# Fitting a nanobody to ribosomal protein bS16

How does a binder grip a surface where oily and charged groups sit side by side? Burying hydrocarbon is favorable, but any polar group that loses its water needs a new partner. The target here, bacterial small ribosomal subunit protein bS16, poses this problem across its helices, strands and loops.

Target sequence: MVKLRLMRMGKTKQPTYRVVAADSRSPRNGRFIEIVGHYNPRTEPSEITIDNDKAVAWLQKGAQPTEVVEKLLKISGAWEQFTGAAS

Starting nanobody: QVQLVETGGGLVQAGGSLRLSCVASGGDSSFYLMGWFRQAPGKERDFVAGIDDIAGETYYQDSVKGRFTISRDNAKNTVYLQMNSLKPEDTAVYYCKADSYSIFSPGKKYAVWGRGTLVTVSS

A model of the two together, with the target as the first chain:
Amino acid sequence: MVKLRLMRMGKTKQPTYRVVAADSRSPRNGRFIEIVGHYNPRTEPSEITIDNDKAVAWLQKGAQPTEVVEKLLKISGAWEQFTGAAS
Amino acid sequence: QVQLVETGGGLVQAGGSLRLSCVASGGDSSFYLMGWFRQAPGKERDFVAGIDDIAGETYYQDSVKGRFTISRDNAKNTVYLQMNSLKPEDTAVYYCKADSYSIFSPGKKYAVWGRGTLVTVSS
Repeated sequence: MVKLRLMRMGKTKQPTYRVVAADSRSPRNGRFIEIVGHYNPRTEPSEITIDNDKAVAWLQKGAQPTEVVEKLLKISGAWEQFTGAAS
Repeated sequence: QVQLVETGGGLVQAGGSLRLSCVASGGDSSFYLMGWFRQAPGKERDFVAGIDDIAGETYYQDSVKGRFTISRDNAKNTVYLQMNSLKPEDTAVYYCKADSYSIFSPGKKYAVWGRGTLVTVSS
């Protein structure tokens, strides 16, 4: 099963994140299939950058976003794009 | 429109403690990152602490780590900053900031700032 999940990057006390498509059996900070976006909470303004087309393509293939990735997709507009395309 | 209101500032002696509160109200209040900045006289506004609803993490400027604790009451849209072991260099106006999005207009993001609360730490 493919999940869309956060991958923690950066220093232990200065984290940034990738949003990745990964096999659900892979370690959270291990191998992934594709980078879908980035989240950097430490910038001003904060960075949420999602490739909405990639995200929607994975969702249409049945990839399961974690709860926190779903929130990022709602912020970026990918979630609405997916649900609108599905209807 | 979202409004942020800070409370809890005041005068305190060095070594003392204060607890700041930031309450978000009004409008479409969907926040994913909230935090505190401070501005001392003649200085730029600097990041102090943040807490997000994405990674579930807290973030601190190095100079306050171990002394300040940020926390959030999920039900009340309220963020707290517990400031312990205060030093005169912590004297500043403390501003609450929230990064939010509209659930009715996905893809639109914006930041909101509070008016600030003054913290004075005397030696």

Numbering runs sequentially along each chain, without an antibody scheme. All structures and effects on binding come from computer modelling, with nothing measured.

At the start, the nanobody's binding loops, CDR1, CDR2 and CDR3, reach the target's helical Lys71, Leu72 and Ile75, its strand residues Tyr17, Tyr39 and Ile48, and its loop from Pro41 to Ser46. Every substitution is in the nanobody, and each design is built on and compared with the current lead, initially the starting sequence.

## 1. What happens with Leu33 to Ala and Gly107 to Trp?

Predicted binding is reduced. In the current lead, Leu33 of CDR1 rests on target Pro41, while Gly107 of CDR3 forms a backbone-to-backbone hydrogen bond with target Ile75. The new design has no reliable pose. Alanine may leave a gap, or tryptophan may crowd a close approach.

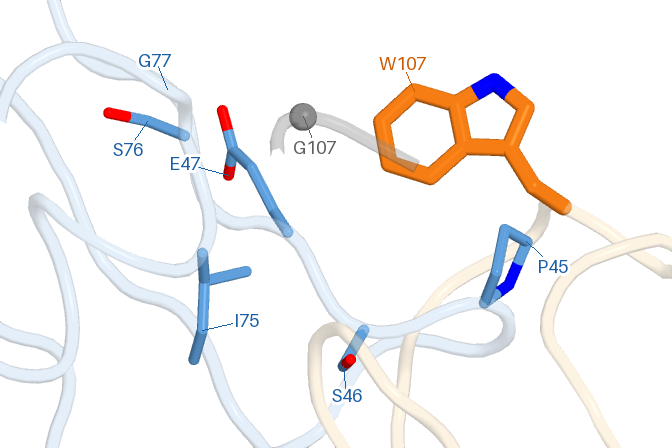
Gly107 to Trp, overlaid on the earlier pose near target Ser46 and Ile75, with the old residue gray, the new orange and the target blue. The close-ups each come from a single predicted structure, whose polar contacts are dashed; the text follows the consensus of the predictions, so the two can differ.

## 2. How about Asp53 to Gly and Tyr101 to Leu?

The pair is expected to hurt binding. Asp53 in CDR2 holds target Lys71 through a salt bridge and a backbone hydrogen bond, and Tyr101 in CDR3 lies against target Lys74 and Ile75. The variant's placement is uncertain, but losing either a complementary charge or a broad ring could loosen this helix contact.

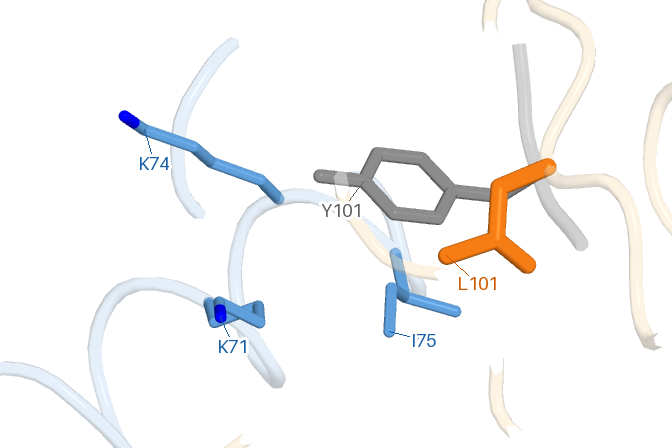
Tyr101 to Leu, overlaid on the earlier pose beside target Lys71, Lys74 and Ile75.

## 3. What follows from Tyr32 to Ile and Ile54 to Trp?

These substitutions are predicted to weaken binding. Tyr32 in CDR1 hydrogen-bonds to target Ser46 and covers Ile48 and Ile75; Ile54 in CDR2 nestles against target Tyr39 and Leu72. No convincing complex emerges. Isoleucine lacks tyrosine's hydroxyl, and tryptophan may be too large for its site.

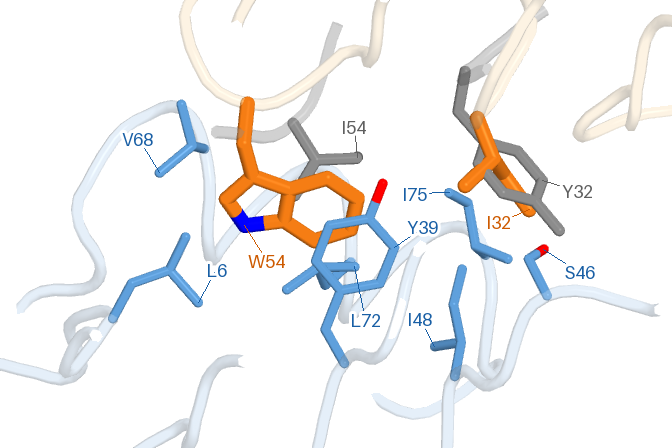
Ile54 to Trp and Tyr32 to Ile, overlaid on the earlier pose among target Tyr39, Ile48, Leu72 and Ile75.

## 4. What do Ala55 to Met and Tyr59 to Met do?

Predicted binding falls. Within CDR2, Ala55 touches target Tyr17, and Tyr59 leans on target Pro15 and Pro41. Aromatic rings pair well with proline, so a flexible methionine may be a poor replacement for Tyr59. Without a dependable pose, though, neither substitution can be singled out.

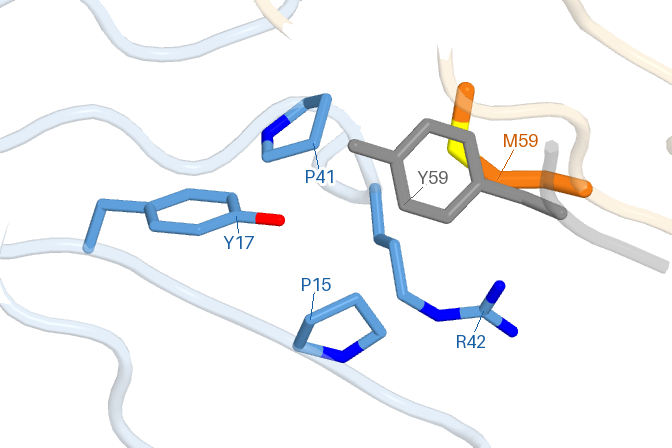
Tyr59 to Met near target Pro15, Tyr17, Pro41 and Arg42.

## 5. And Asp99 to Glu with Phe104 to Leu?

Predicted binding is essentially unchanged, so the current lead stays. Asp99 in CDR3 hydrogen-bonds to target Ser46. The longer glutamate keeps that bond, adds one to the serine's backbone and packs against it, but remains near the like charge of target Glu44. Position 104 has no lasting contact either way. Extra contacts need not bring a net gain.

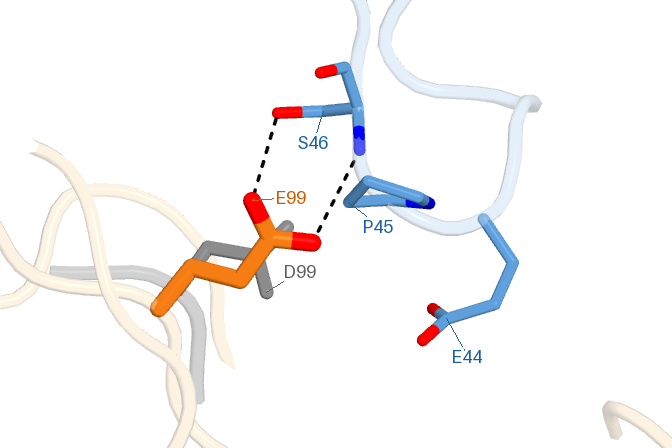
Asp99 to Glu beside target Glu44, Pro45 and Ser46.

## 6. What comes of Ile54 to Ala, Glu57 to Ser and Pro106 to Ala?

Together they are expected to hurt binding. They trim Ile54 where it meets target Tyr39 and Leu72, remove the charge that pairs Glu57 of CDR2 with target Arg8, and replace the CDR3 proline resting on target Glu80. The resulting arrangement is unresolved, and any of these losses could matter.

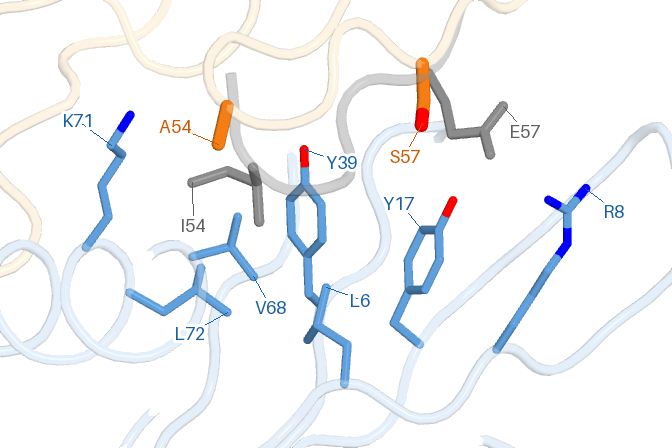
Ile54 to Ala and Glu57 to Ser, overlaid on the earlier pose near target Arg8, Tyr39 and Leu72.

## 7. How do Ile54 to Val and Tyr101 to Thr fare?

They are predicted to weaken binding. Valine offers one carbon less to target Tyr39 and Leu72, and threonine has far less surface than tyrosine for target Lys74 and Ile75. Thinner packing is a plausible cause, although the design cannot be placed with confidence.

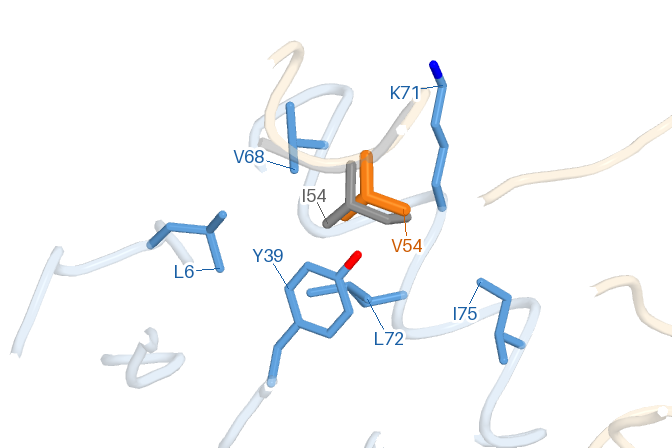
Ile54 to Val among target Tyr39, Val68, Leu72 and Ile75.

## 8. What about Asp53 to Ala, Lys97 to Thr and Tyr101 to Met?

Predicted binding is reduced. Asp53 can no longer form its salt bridge with target Lys71, nor Lys97 of CDR3 with target Glu44, and the ring against target Lys74 and Ile75 is gone. No trustworthy pose remains to separate the electrostatic losses from the change in shape.

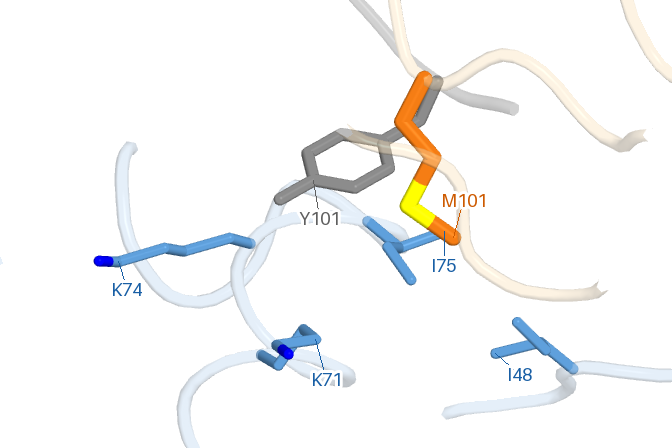
Tyr101 to Met, overlaid on the earlier pose near target Lys74 and Ile75.

## 9. Where do Asp52 to Phe and Tyr101 to Gly take us?

This combination is expected to hurt binding. Asp52 in CDR2 hydrogen-bonds to target Tyr39, which phenylalanine's side chain cannot do, and glycine leaves nothing to cover target Lys74 and Ile75. The pose is again doubtful. Varied replacements for Tyr101 all accompany setbacks, though never as lone substitutions.

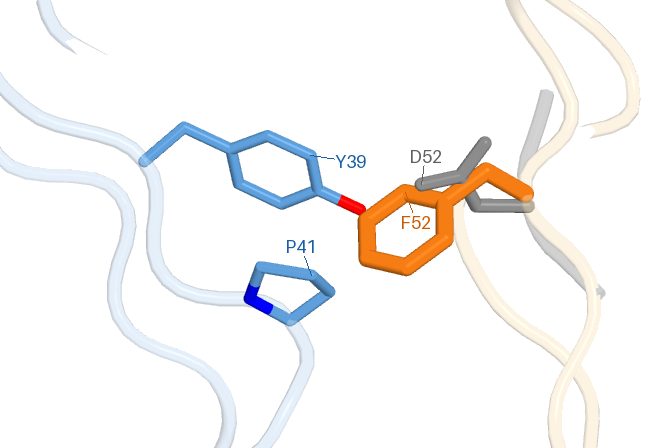
Asp52 to Phe, overlaid on the earlier pose beside target Tyr39 and Pro41.

## 10. What is the effect of Phe31 to Ile and Lys109 to Arg?

Predicted binding is improved, and this design becomes the current lead. Arg109 in CDR3 keeps lysine's packing on target Ile48 and Ile75 and adds a hydrogen bond to the backbone of target Ser46. Its flat, hydrogen-bond-donating tip may explain the gain, but position 31 in CDR1, despite making no steady contact, could contribute indirectly. Meanwhile, Glu57 loses its salt bridge to target Arg8.

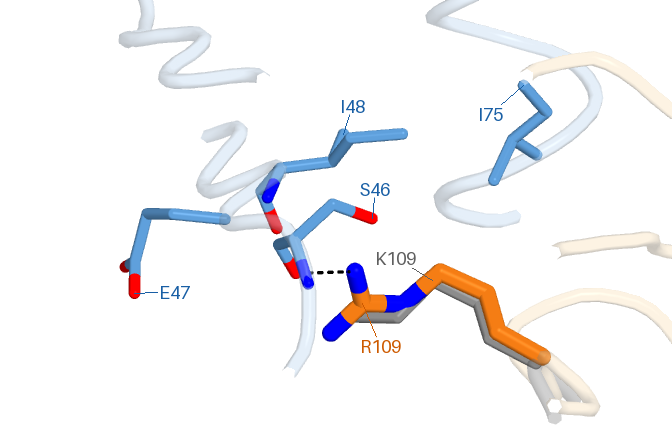
Lys109 to Arg beside target Ser46, Ile48 and Ile75.

## 11. What happens with Ile54 to Val, Gly107 to Thr and Arg109 to Lys?

Predicted binding drops sharply. Ile54, now against target Tyr39, Lys71 and Leu72, shrinks; Gly107 gains a branched side chain where its backbone meets target Ile75; and the arginine bonded to target Ser46 reverts. With no credible pose, the cost cannot be divided among them.

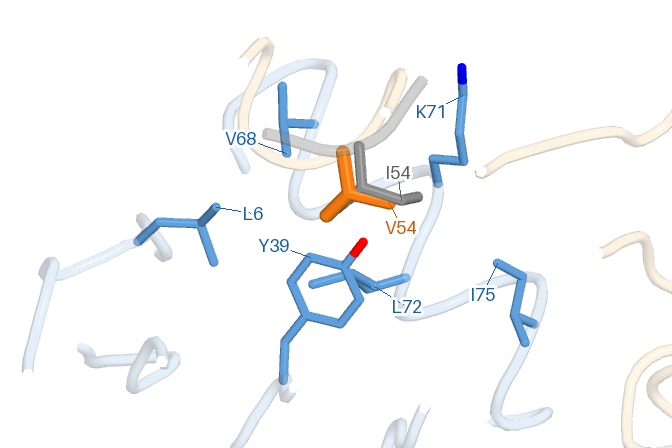
Ile54 to Val near target Tyr39, Lys71 and Leu72.

## 12. How about Tyr32 to Gln and Pro106 to Tyr?

The pair is predicted to weaken binding greatly. Glutamine could still hydrogen-bond to target Ser46 but lacks the ring that covers Ile48 and Ile75. Replacing the proline beside target Glu80 may also reshape CDR3. Both explanations are tentative, since the geometry is uncertain.

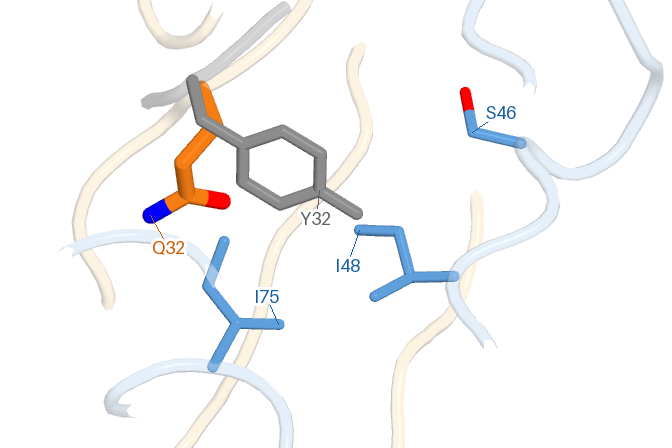
Tyr32 to Gln beside target Ser46, Ile48 and Ile75.

## 13. What follows from Asp52 to Tyr and Pro106 to Lys?

Predicted binding is much reduced. In principle, tyrosine could inherit Asp52's hydrogen bond to target Tyr39, and lysine could pair with target Glu80, where Pro106 rests. Yet no well-defined complex forms in the model. Perhaps the ring is too bulky, or the loop needs proline's rigidity.

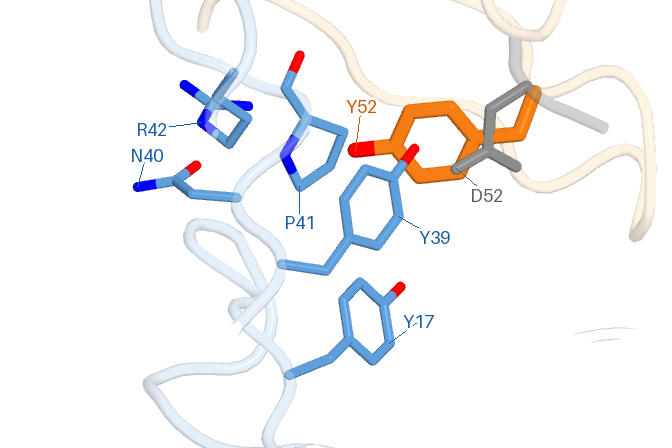
Asp52 to Tyr, overlaid on the earlier pose near target Tyr39, Pro41 and Arg42.

## 14. What do Tyr32 to Met and Asp99 to His do?

They are expected to hurt binding badly. Both original residues hydrogen-bond to target Ser46, and Tyr32 also covers target Ile48 and Ile75. Methionine lacks the hydroxyl and histidine presents a different shape, so the serine may lose its partners, though the pose is too unreliable to tell.

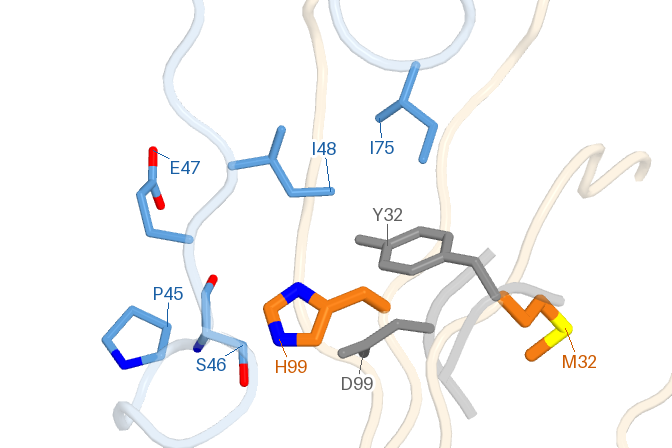
Tyr32 to Met and Asp99 to His around target Ser46, Ile48 and Ile75.

## 15. And Asp52 to Asn, Tyr59 to Phe and Gly107 to Thr?

Predicted binding falls steeply. Tyr59 currently packs on target Pro15, Pro41 and Arg42 and hydrogen-bonds to Tyr17; phenylalanine keeps only the ring. Asparagine removes the charge facing target Tyr39, and threonine may disturb the backbone beside target Ile75. These modest changes leave no clear pose to interpret.

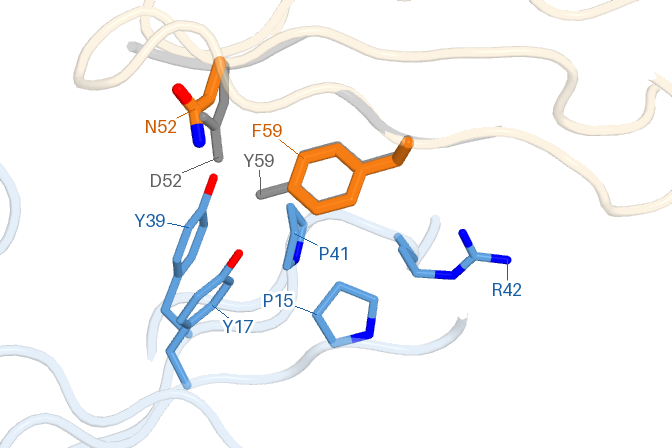
Tyr59 to Phe and Asp52 to Asn, overlaid on the earlier pose near target Tyr17, Tyr39 and Pro41.

## 16. What comes of Ile54 to Tyr, Glu57 to Gln and Tyr101 to His?

They are predicted to weaken binding severely, and the docking is ambiguous. Glu57 only grazes target Tyr17, so suspicion falls more on the others. Tyrosine may fit poorly where Ile54 meets target Tyr39, Lys71 and Leu72, and histidine is a smaller, more polar cover for target Ile75.

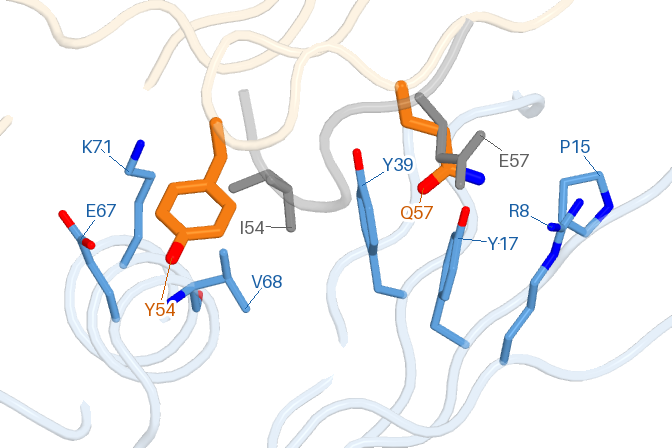
Ile54 to Tyr and Glu57 to Gln, overlaid on the earlier pose near target Tyr17, Tyr39 and Lys71.

## 17. How do Ala55 to Leu and Ser105 to Ile fare?

They are predicted to strengthen binding, making this the current lead. Where alanine touches only target Tyr17, leucine also reaches Leu6 and Val68, plausibly filling hydrophobic space. Position 105 in CDR3 has no persistent contact before or after. Ile54 trades target Lys71 for Ile75, and Gly107 loses its backbone bond. The setback with methionine in design 4 may reflect its shape or the accompanying loss of Tyr59.

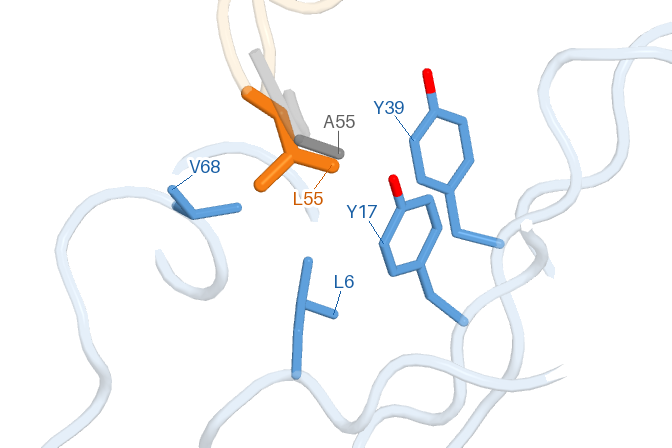
Ala55 to Leu among target Leu6, Tyr17, Tyr39 and Val68.

## 18. What about Leu33 to Tyr, Asp99 to Glu and Ala111 to Asp?

Predicted binding is greatly improved, and the design becomes the current lead. Glu99 keeps aspartate's hydrogen bond to target Ser46, adds one to its backbone and packs on Pro45 and Ser46, despite nearby Glu44. Tyr33 only brushes target Pro41 and Ser46, where leucine packed on Pro41. Asp111 in CDR3 newly skims target Pro45.

Elsewhere, Tyr101 regains target Lys74, while Asp52 loses target Tyr39, Leu55 loses Leu6 and Tyr59 loses Pro15. Because Glu99 brings no net gain in design 5, its surroundings or companions probably matter; the contacts do not fully explain so large a change.

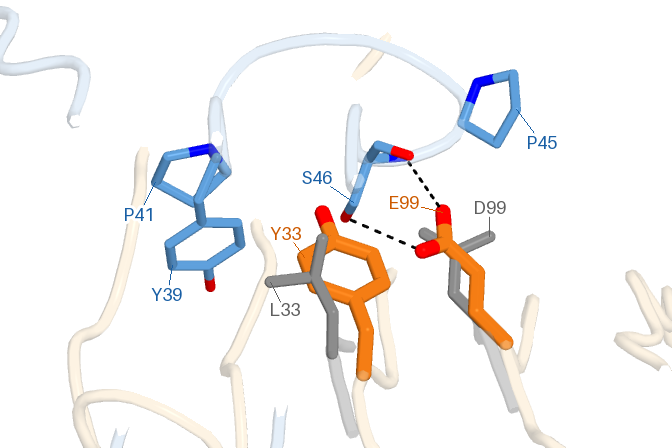
Asp99 to Glu and Leu33 to Tyr near target Pro41, Pro45 and Ser46.

## What does this target want?

Design 18 is the best overall, with a confidently modelled interface and far better predicted binding than the start. It carries the substitutions from designs 10, 17 and 18.

Final nanobody: QVQLVETGGGLVQAGGSLRLSCVASGGDSSIYYMGWFRQAPGKERDFVAGIDDILGETYYQDSVKGRFTISRDNAKNTVYLQMNSLKPEDTAVYYCKAESYSIFIPGKRYDVWGRGTLVTVSS

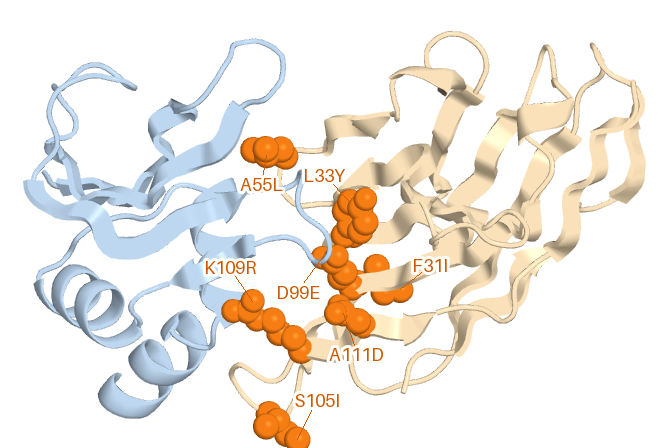
The whole final complex, with the target pale blue, the nanobody pale orange and side chains that differ from the start as orange spheres.

The predictions favor medium aliphatic side chains in CDR2: Ile54 against target Tyr39, Leu72 and Ile75, and Leu55 against target Tyr17, Tyr39 and Val68. They favor tyrosines at binder positions 32, over target Ile48 and Ile75; 101, over Lys74 and Ile75; and 59, over Pro41 and Arg42.

Polar groups complete the fit. Binder Glu99 bonds to target Ser46, and Lys97 pairs with target Glu44, which framework Phe37 also touches. Asp53 keeps a backbone hydrogen bond to target Lys71. Arg109 lies across target Ile48 and Ile75, now bonding to the backbone of Ile48, and Pro106 rests on target Glu80.

The predictions argue against shrinking Ile54 or making it aromatic, replacing those tyrosines, or altering Asp52, Pro106 and Gly107, although every such substitution is tested alongside others. On this evidence, the favored approach preserves the existing packing and extends side chains toward uncovered hydrophobic surface and available backbone partners.